Interviewer: Which surface of the target does this antibody cover?

Designer: It covers a patch of strands and neighbouring loops on the PH domain of mouse diacylglycerol kinase delta, where hydrophobic side chains lie among charged ones.

Interviewer: The target sequence is: TILKEGMLTKQNNSFQRSKRRYFKLRGRTLYYAKTAKSIIFDEVDLTDASVAESSTKNVNNSFTVITPCRKLILCADNRKEMEDWIAALKTVQN

The starting antibody Fv is: VH: QVQLQQSAAELARPGASVKMSCKASGYTSSHRHIHWVKQRPGQGLEWIGYIMWFNGFAEYNQNFKDKTTLTADKSSSTAYMQLNSLTSEDSAVYYCARANYRGLLEYWGQGTLVTVSA VL: DIVLTQSPASLAVSLGQRATISCRASESLSAEGDEDFNWFQQTPGQPPKLLIYGASNLASGVPARFSGSGSGTDFSLNIHPMEEDDTAMYFCQQDLGLPFTFGGGTKLEIK

In silico complex, binder last:
Amino acid sequence: TILKEGMLTKQNNSFQRSKRRYFKLRGRTLYYAKTAKSIIFDEVDLTDASVAESSTKNVNNSFTVITPCRKLILCADNRKEMEDWIAALKTVQN
Amino acid sequence: QVQLQQSAAELARPGASVKMSCKASGYTSSHRHIHWVKQRPGQGLEWIGYIMWFNGFAEYNQNFKDKTTLTADKSSSTAYMQLNSLTSEDSAVYYCARANYRGLLEYWGQGTLVTVSA
Amino acid sequence: DIVLTQSPASLAVSLGQRATISCRASESLSAEGDEDFNWFQQTPGQPPKLLIYGASNLASGVPARFSGSGSGTDFSLNIHPMEEDDTAMYFCQQDLGLPFTFGGGTKLEIK
Repeated sequence: TILKEGMLTKQNNSFQRSKRRYFKLRGRTLYYAKTAKSIIFDEVDLTDASVAESSTKNVNNSFTVITPCRKLILCADNRKEMEDWIAALKTVQN
Repeated sequence: QVQLQQSAAELARPGASVKMSCKASGYTSSHRHIHWVKQRPGQGLEWIGYIMWFNGFAEYNQNFKDKTTLTADKSSSTAYMQLNSLTSEDSAVYYCARANYRGLLEYWGQGTLVTVSA
Repeated sequence: DIVLTQSPASLAVSLGQRATISCRASESLSAEGDEDFNWFQQTPGQPPKLLIYGASNLASGVPARFSGSGSGTDFSLNIHPMEEDDTAMYFCQQDLGLPFTFGGGTKLEIK
């Protein structure tokens, strides 16, 4: 069962442009693909993850997902959607 | 080097089921989708679907959704495809393929021939 | 589903000459500055072998006589000079969206 899905802007490593990705939250795993119709090409295990709104001078509506192995900086299209994502992610991190 | 070893050819009767395997070796990449592809004699290639090793999550071509079941056993590095309710249209070579680090279908098994005859 | 139309279905080329195979997609395969379009070679009794990825990039171990070009909906595979080992079926493939789809194939032979 998909708990939440939709497009988010994902910031990559410091020298690459951010990219739009389609995310699907299912169980304790966050999956993503290039578009809603594209193959899922990566996943993030949310066990022991932390999620918080982030403040970045050039980026609005951003939040950060930190796991032992990964750090994801994600930007929603508006504040409502950001808050909805944070809420959904917090329901599965525990 | 990544190698995919597929199970032996299958001879089956209409209405039966067959389950074939695809065993991977030499693979350590975090992006480990196993794709399955059908090729009927003298015809082109049809993508069936893929499965993720990590959790068994699979996505199917709609045309194969009721025909096939993809599973995986992480401990043995083996993916499986089951074909149900066999008909003559299912007679084909079935390949497994694994994506490389770019997501491209670079590594292929040798194929498993399925022959369905009355 | 994205339809790939290959032409010609069969092609015979003299040793040393140029072979050109075309593939047209039913919708643009351009995404994020890249082309989600690939070429495969298949000799009888063997699995497909990746030749070209991203429309124009040679896969590892593929000789420089193979080249790919095109963008959007129109793509070409070029082989020059044609050698005996190049006798095979050639398939184009898109990986922009699920399901992945292939062209119908082109049989290439020495004339």

How should I read the positions?

Designer: Antibody residues carry HC for the heavy chain or LC for the light chain, and all others belong to the target. Numbering is sequential along each chain. All structures and binding outcomes here are computational estimates, and none has been measured. Each variant is compared with the parent, the best design so far.

Interviewer: What does LC G97E do?

Designer: This CDR-L3 glycine only grazes target K37 and S38. With glutamate, the modelled interface improves, and the variant becomes the parent. The new side chain rests against K37, whose positive charge probably suits it. Elsewhere, HC F57 gains contact with Y31 and LC E32 with K34, while the LC D36 salt bridge to K34 and the LC L96 hydrogen bond to S38 disappear.

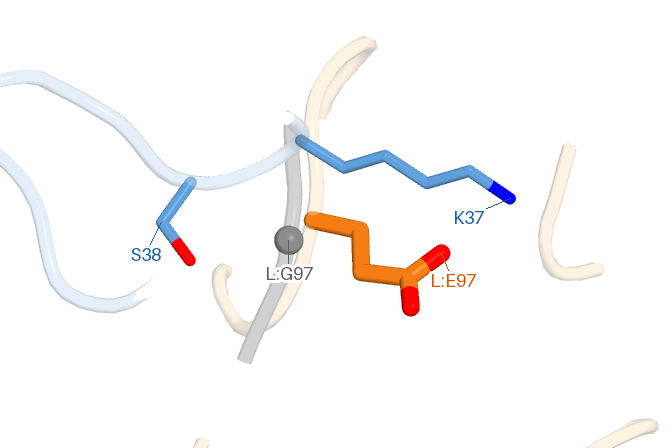
LC G97E beside target K37 and S38, with the old side chain gray, the new one orange and target residues blue. Each close-up shows one of several predicted models, with close polar atoms joined by dashes; the text counts only contacts that most of the models share.

Interviewer: And HC R32K together with HC Y101K?

Designer: HC R32, in CDR-H1, lies against target F41 and E43 and forms salt bridges with D42 and E43. HC Y101, in CDR-H3, has no consistent contact. The pair is predicted to bind better, and both carry forward. HC K32 keeps the salt bridges but leaves F41, while HC K101 finds no partner. The contacts don't explain the gain, and neither replacement can be credited alone.

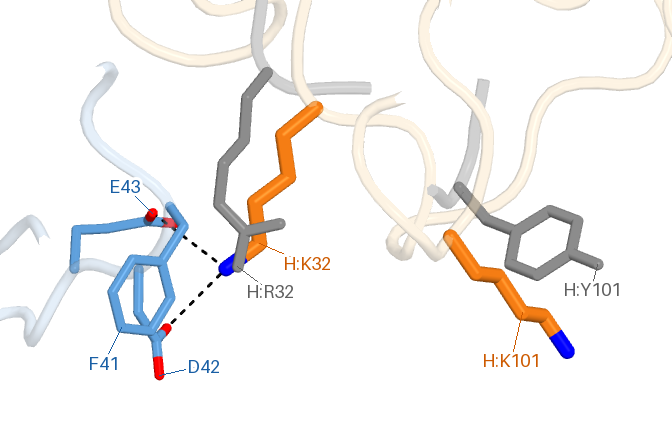
HC R32K and HC Y101K, with target F41, D42 and E43.

Interviewer: What happens with HC Y50W?

Designer: This CDR-H2 tyrosine sits against target I39 and hydrogen-bonds to the I40 backbone. The modelled interface deteriorates sharply, so the parent stays. No reliable bound arrangement emerges. Tryptophan is bulkier and lacks the hydroxyl, and either difference could matter.

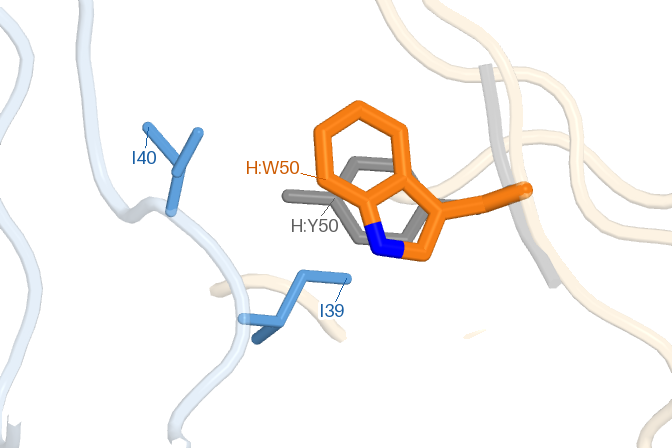
HC Y50W, with target I39 and I40.

Interviewer: What about leucine there, HC Y50L?

Designer: It replaces the same ring and hydroxyl at I39 and I40. The variant is far inferior by the score and is dropped. The complex cannot be modelled with confidence, suggesting that hydrophobicity alone is insufficient here.

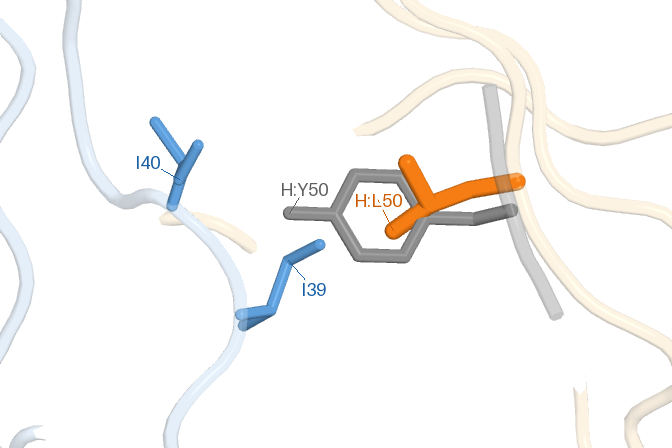
HC Y50L, with target I39 and I40.

Interviewer: How do HC H33F and HC H35W fare together?

Designer: Both sit in CDR-H1. HC H33 contacts target I39 and hydrogen-bonds to the I40 backbone, while HC H35 just brushes I39. Predicted binding is much worse, so both histidines stay. There is no dependable pose to inspect. Phenylalanine cannot make that hydrogen bond and tryptophan may crowd the site, but their effects cannot be separated.

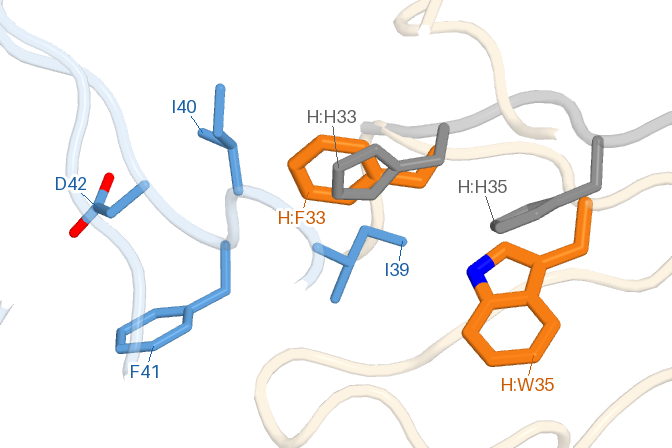
HC H33F and HC H35W, with target I39, I40, F41 and D42.

Interviewer: What comes of HC N55T?

Designer: The asparagine, in CDR-H2, hydrogen-bonds to Y31 on a target strand. Threonine is superior by the score and joins the parent. It keeps a hydrogen bond and also nestles against Y31, probably because it offers a methyl group beside its hydroxyl.

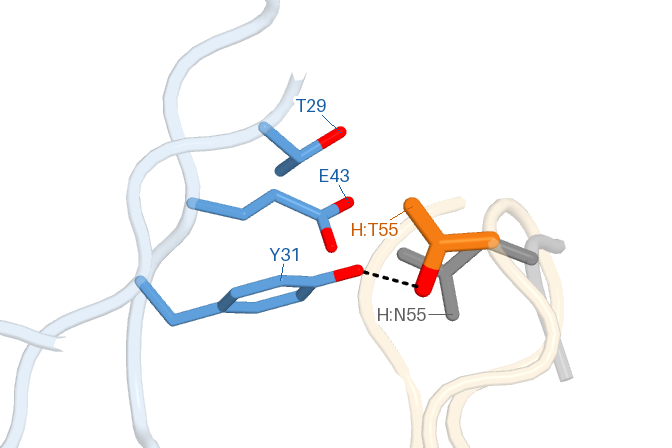
HC N55T, with target T29, Y31 and E43.

Interviewer: And nearby, HC F57Y?

Designer: This CDR-H2 ring leans on target R26 and Y31. Predicted binding is about the same, so phenylalanine stays. Tyrosine preserves those contacts, touches I40 and hydrogen-bonds to K24. That bond may only repay the cost of taking polar groups out of water.

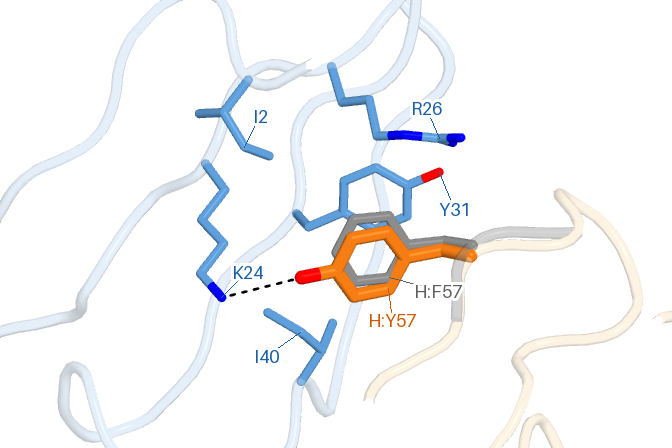
HC F57Y, with target K24, R26, Y31 and I40.

Interviewer: What does HC Y50W do now that the parent carries HC T55?

Designer: The tyrosine still holds I39 and the I40 backbone. This variant is predicted to bind far worse and is set aside. Tryptophan touches both isoleucines but makes no backbone hydrogen bond. HC H33 loses its hold on both, and HC M52 loses I40, although HC K32 gains packing and a salt bridge with E43. The larger ring seems to unsettle its neighbours.

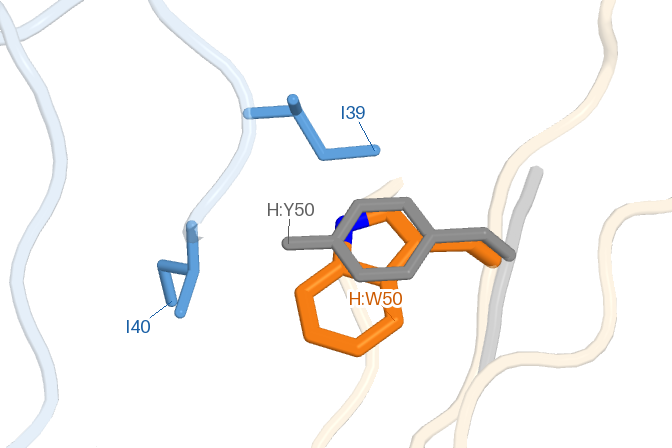
HC Y50W, with target I39 and I40.

Interviewer: How about HC H33Q with HC T55M?

Designer: The histidine engages target I39 and the I40 backbone, and the threonine touches and hydrogen-bonds to Y31. The modelled interface deteriorates greatly, and neither replacement is kept. Glutamine reproduces the histidine's contacts, but methionine lies against T29 instead of Y31, and HC M52 also loses Y31. Releasing Y31 is a plausible cause, though neither replacement appears alone.

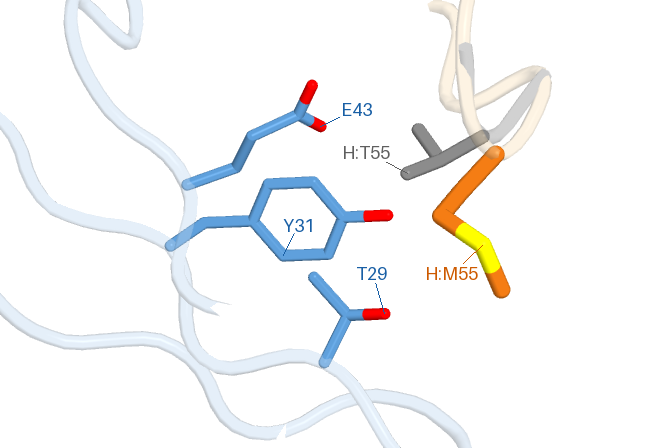
HC T55M, with target T29, Y31 and E43.

Interviewer: What is the effect of HC E59Y?

Designer: This CDR-H2 glutamate forms a salt bridge with target K24. The variant is predicted to bind worse, so glutamate remains. Tyrosine finds no lasting contact. HC K32 gains packing against D42 and LC D36 regains its salt bridge to K34, but these apparently cannot offset the lost charge pair.

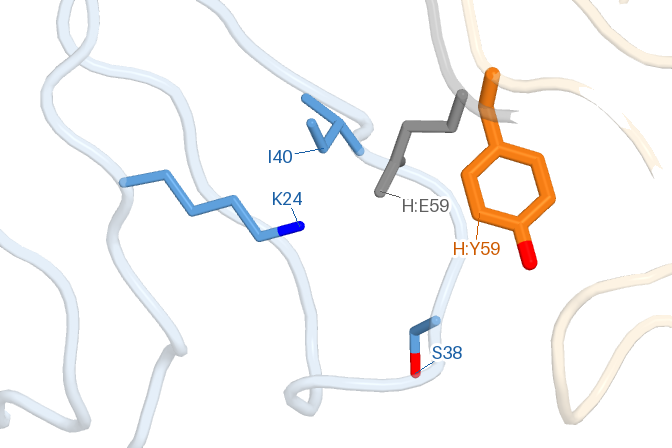
HC E59Y, with target K24, S38 and I40.

Interviewer: And LC E32D?

Designer: In the parent, this CDR-L1 glutamate only skims target K34. The score is essentially level, and the parent stands. The shorter aspartate has no regular contact, while HC K32 gains a salt bridge with E43. There was probably little to lose at this position.

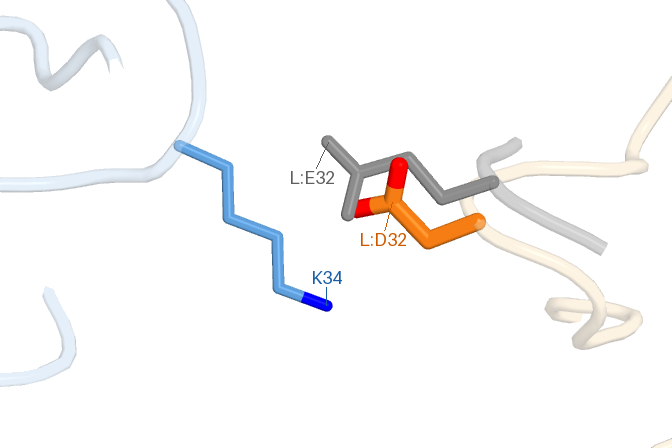
LC E32D, with target K34.

Interviewer: What about HC S30N combined with HC F57Y?

Designer: HC S30, in CDR-H1, has no stable partner, while HC F57 rests on target R26 and Y31. The modelled interface is about as good as before, and neither is adopted. Asparagine stays unengaged, and tyrosine again bonds to K24 without evident benefit.

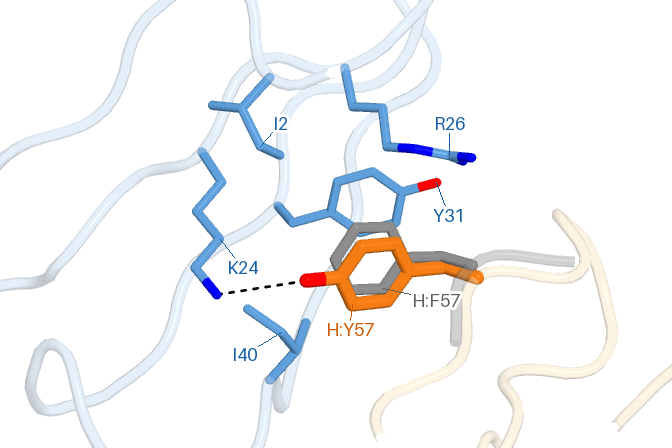
HC F57Y, with target K24, R26, Y31 and I40.

Interviewer: How does HC G103Y with LC F100W compare?

Designer: The CDR-H3 glycine makes no persistent contact, and the CDR-L3 phenylalanine presses on target I39. Predicted binding hardly changes, so the parent is retained. Tyrosine reaches I39 and F41 and hydrogen-bonds to the F41 backbone, tryptophan keeps I39, and LC L98 adds packing against K37. Why these additions bring no gain is unclear.

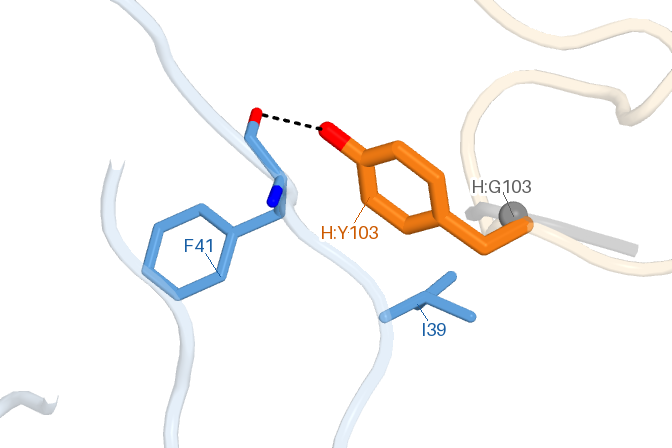
HC G103Y, with target I39 and F41.

Interviewer: What does HC Y50I give?

Designer: It removes the tyrosine that meets I39 and bonds to the I40 backbone. By the score it is far inferior, and it is discarded. The antibody cannot be placed reliably. Like leucine and tryptophan, isoleucine lacks a hydroxyl, so the site probably needs tyrosine's particular shape and hydrogen bond.

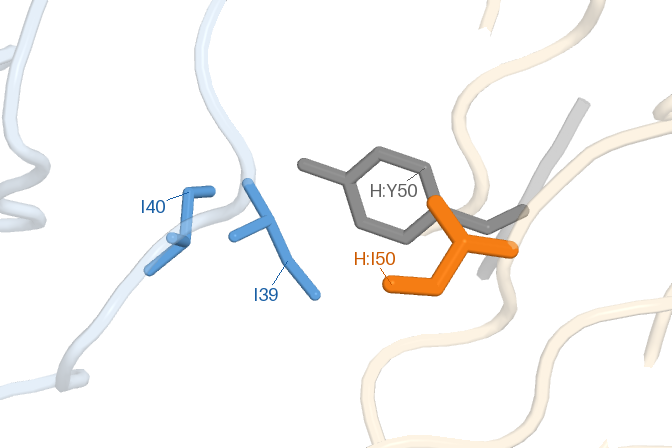
HC Y50I, with target I39 and I40.

Interviewer: And HC S30V?

Designer: The serine has no steady hold on the target. Valine is predicted to bind about equally well and is not carried forward. It makes no lasting contact either, so this position likely lies outside the interface.

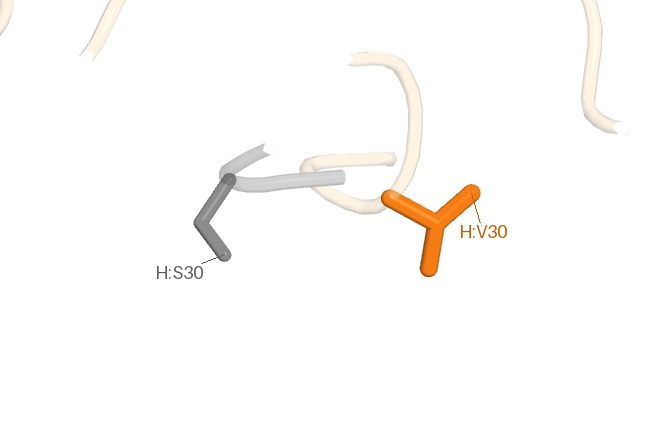
HC S30V, with the old binder laid onto the new pose and no target residue close enough to draw.

Interviewer: What happens when HC A99L accompanies LC F100W?

Designer: HC A99, in CDR-H3, lacks a consistent contact, while LC F100 sits against target I39. The variant roughly ties with the parent, which stays. Leucine just reaches I39 and tryptophan remains against it. Target K37 gains a salt bridge from LC E97 and packing from LC L98. Extra bulk seems tolerated here but unrewarded.

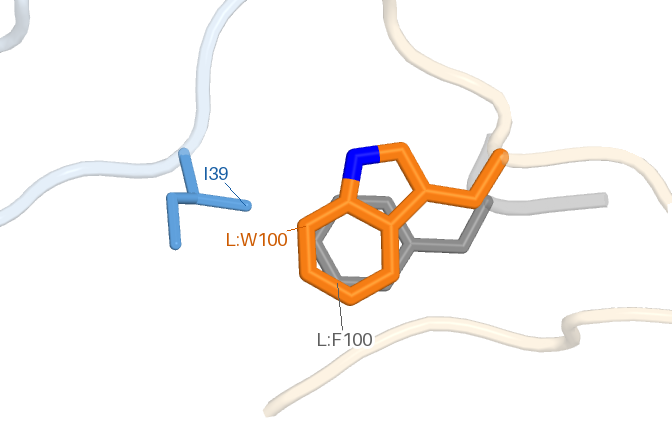
LC F100W, with target I39.

Interviewer: How does LC L98I fare?

Designer: This CDR-L3 leucine lies along target S38 and I39, and its backbone hydrogen-bonds to that of K37. The modelled interface holds level, so leucine stays. Isoleucine keeps all this and adds packing against K37. The similar side chain presumably leaves the backbone pairing undisturbed.

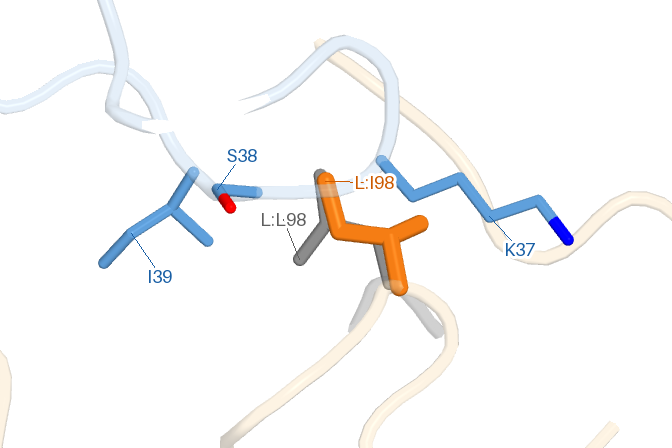
LC L98I, with target K37, S38 and I39.

Interviewer: And HC M52G?

Designer: This CDR-H2 methionine lies against both target Y31 and I40. Predicted binding becomes far worse, and the parent is kept. No trustworthy pose results. Glycine probably leaves a hydrophobic gap and may loosen the loop.

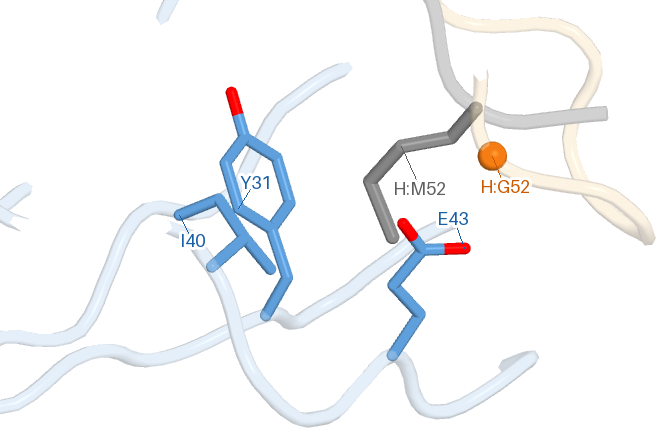
HC M52G, with target Y31, I40 and E43.

Interviewer: Which design is best overall?

Designer: The one carrying LC G97E, HC R32K, HC Y101K and HC N55T. It is predicted to bind far better than the start, with moderate confidence in its modelled interface.

Its sequence is: VH: QVQLQQSAAELARPGASVKMSCKASGYTSSHKHIHWVKQRPGQGLEWIGYIMWFTGFAEYNQNFKDKTTLTADKSSSTAYMQLNSLTSEDSAVYYCARANKRGLLEYWGQGTLVTVSA VL: DIVLTQSPASLAVSLGQRATISCRASESLSAEGDEDFNWFQQTPGQPPKLLIYGASNLASGVPARFSGSGSGTDFSLNIHPMEEDDTAMYFCQQDLELPFTFGGGTKLEIK

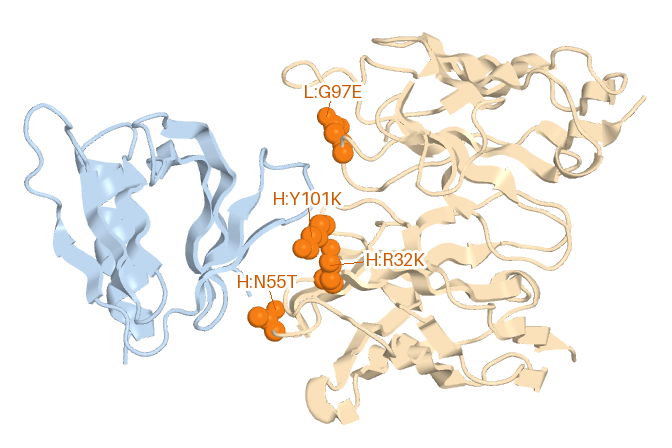
The whole final complex, with the target pale blue, the binder pale orange and side chains that differ from the start as orange spheres.

Interviewer: So what does this target want from a binder?

Designer: The predictions favor hydrophobic packing around the target's I39 and I40 loop, combined with hydrogen bonds to its backbone. HC Y50 and HC H33 supply both, LC L98 pairs with the K37 backbone, and LC F100 adds a ring against I39. Isoleucine is tolerated in place of LC L98, as is tryptophan for LC F100.

On the strands, they favor the hydrophobic HC M52 spanning Y31 and I40, the small, polar HC T55 at Y31, and an aromatic ring such as HC F57 against R26 and Y31. Acidic side chains suit the nearby lysines, with HC E59 at K24 and LC E97 at K37.

They argue against replacing HC Y50, stripping the HC M52 side chain, removing the HC E59 charge or enlarging both CDR-H1 histidines together, and probably against giving up Y31. Added contacts at the edges do not necessarily improve predicted binding.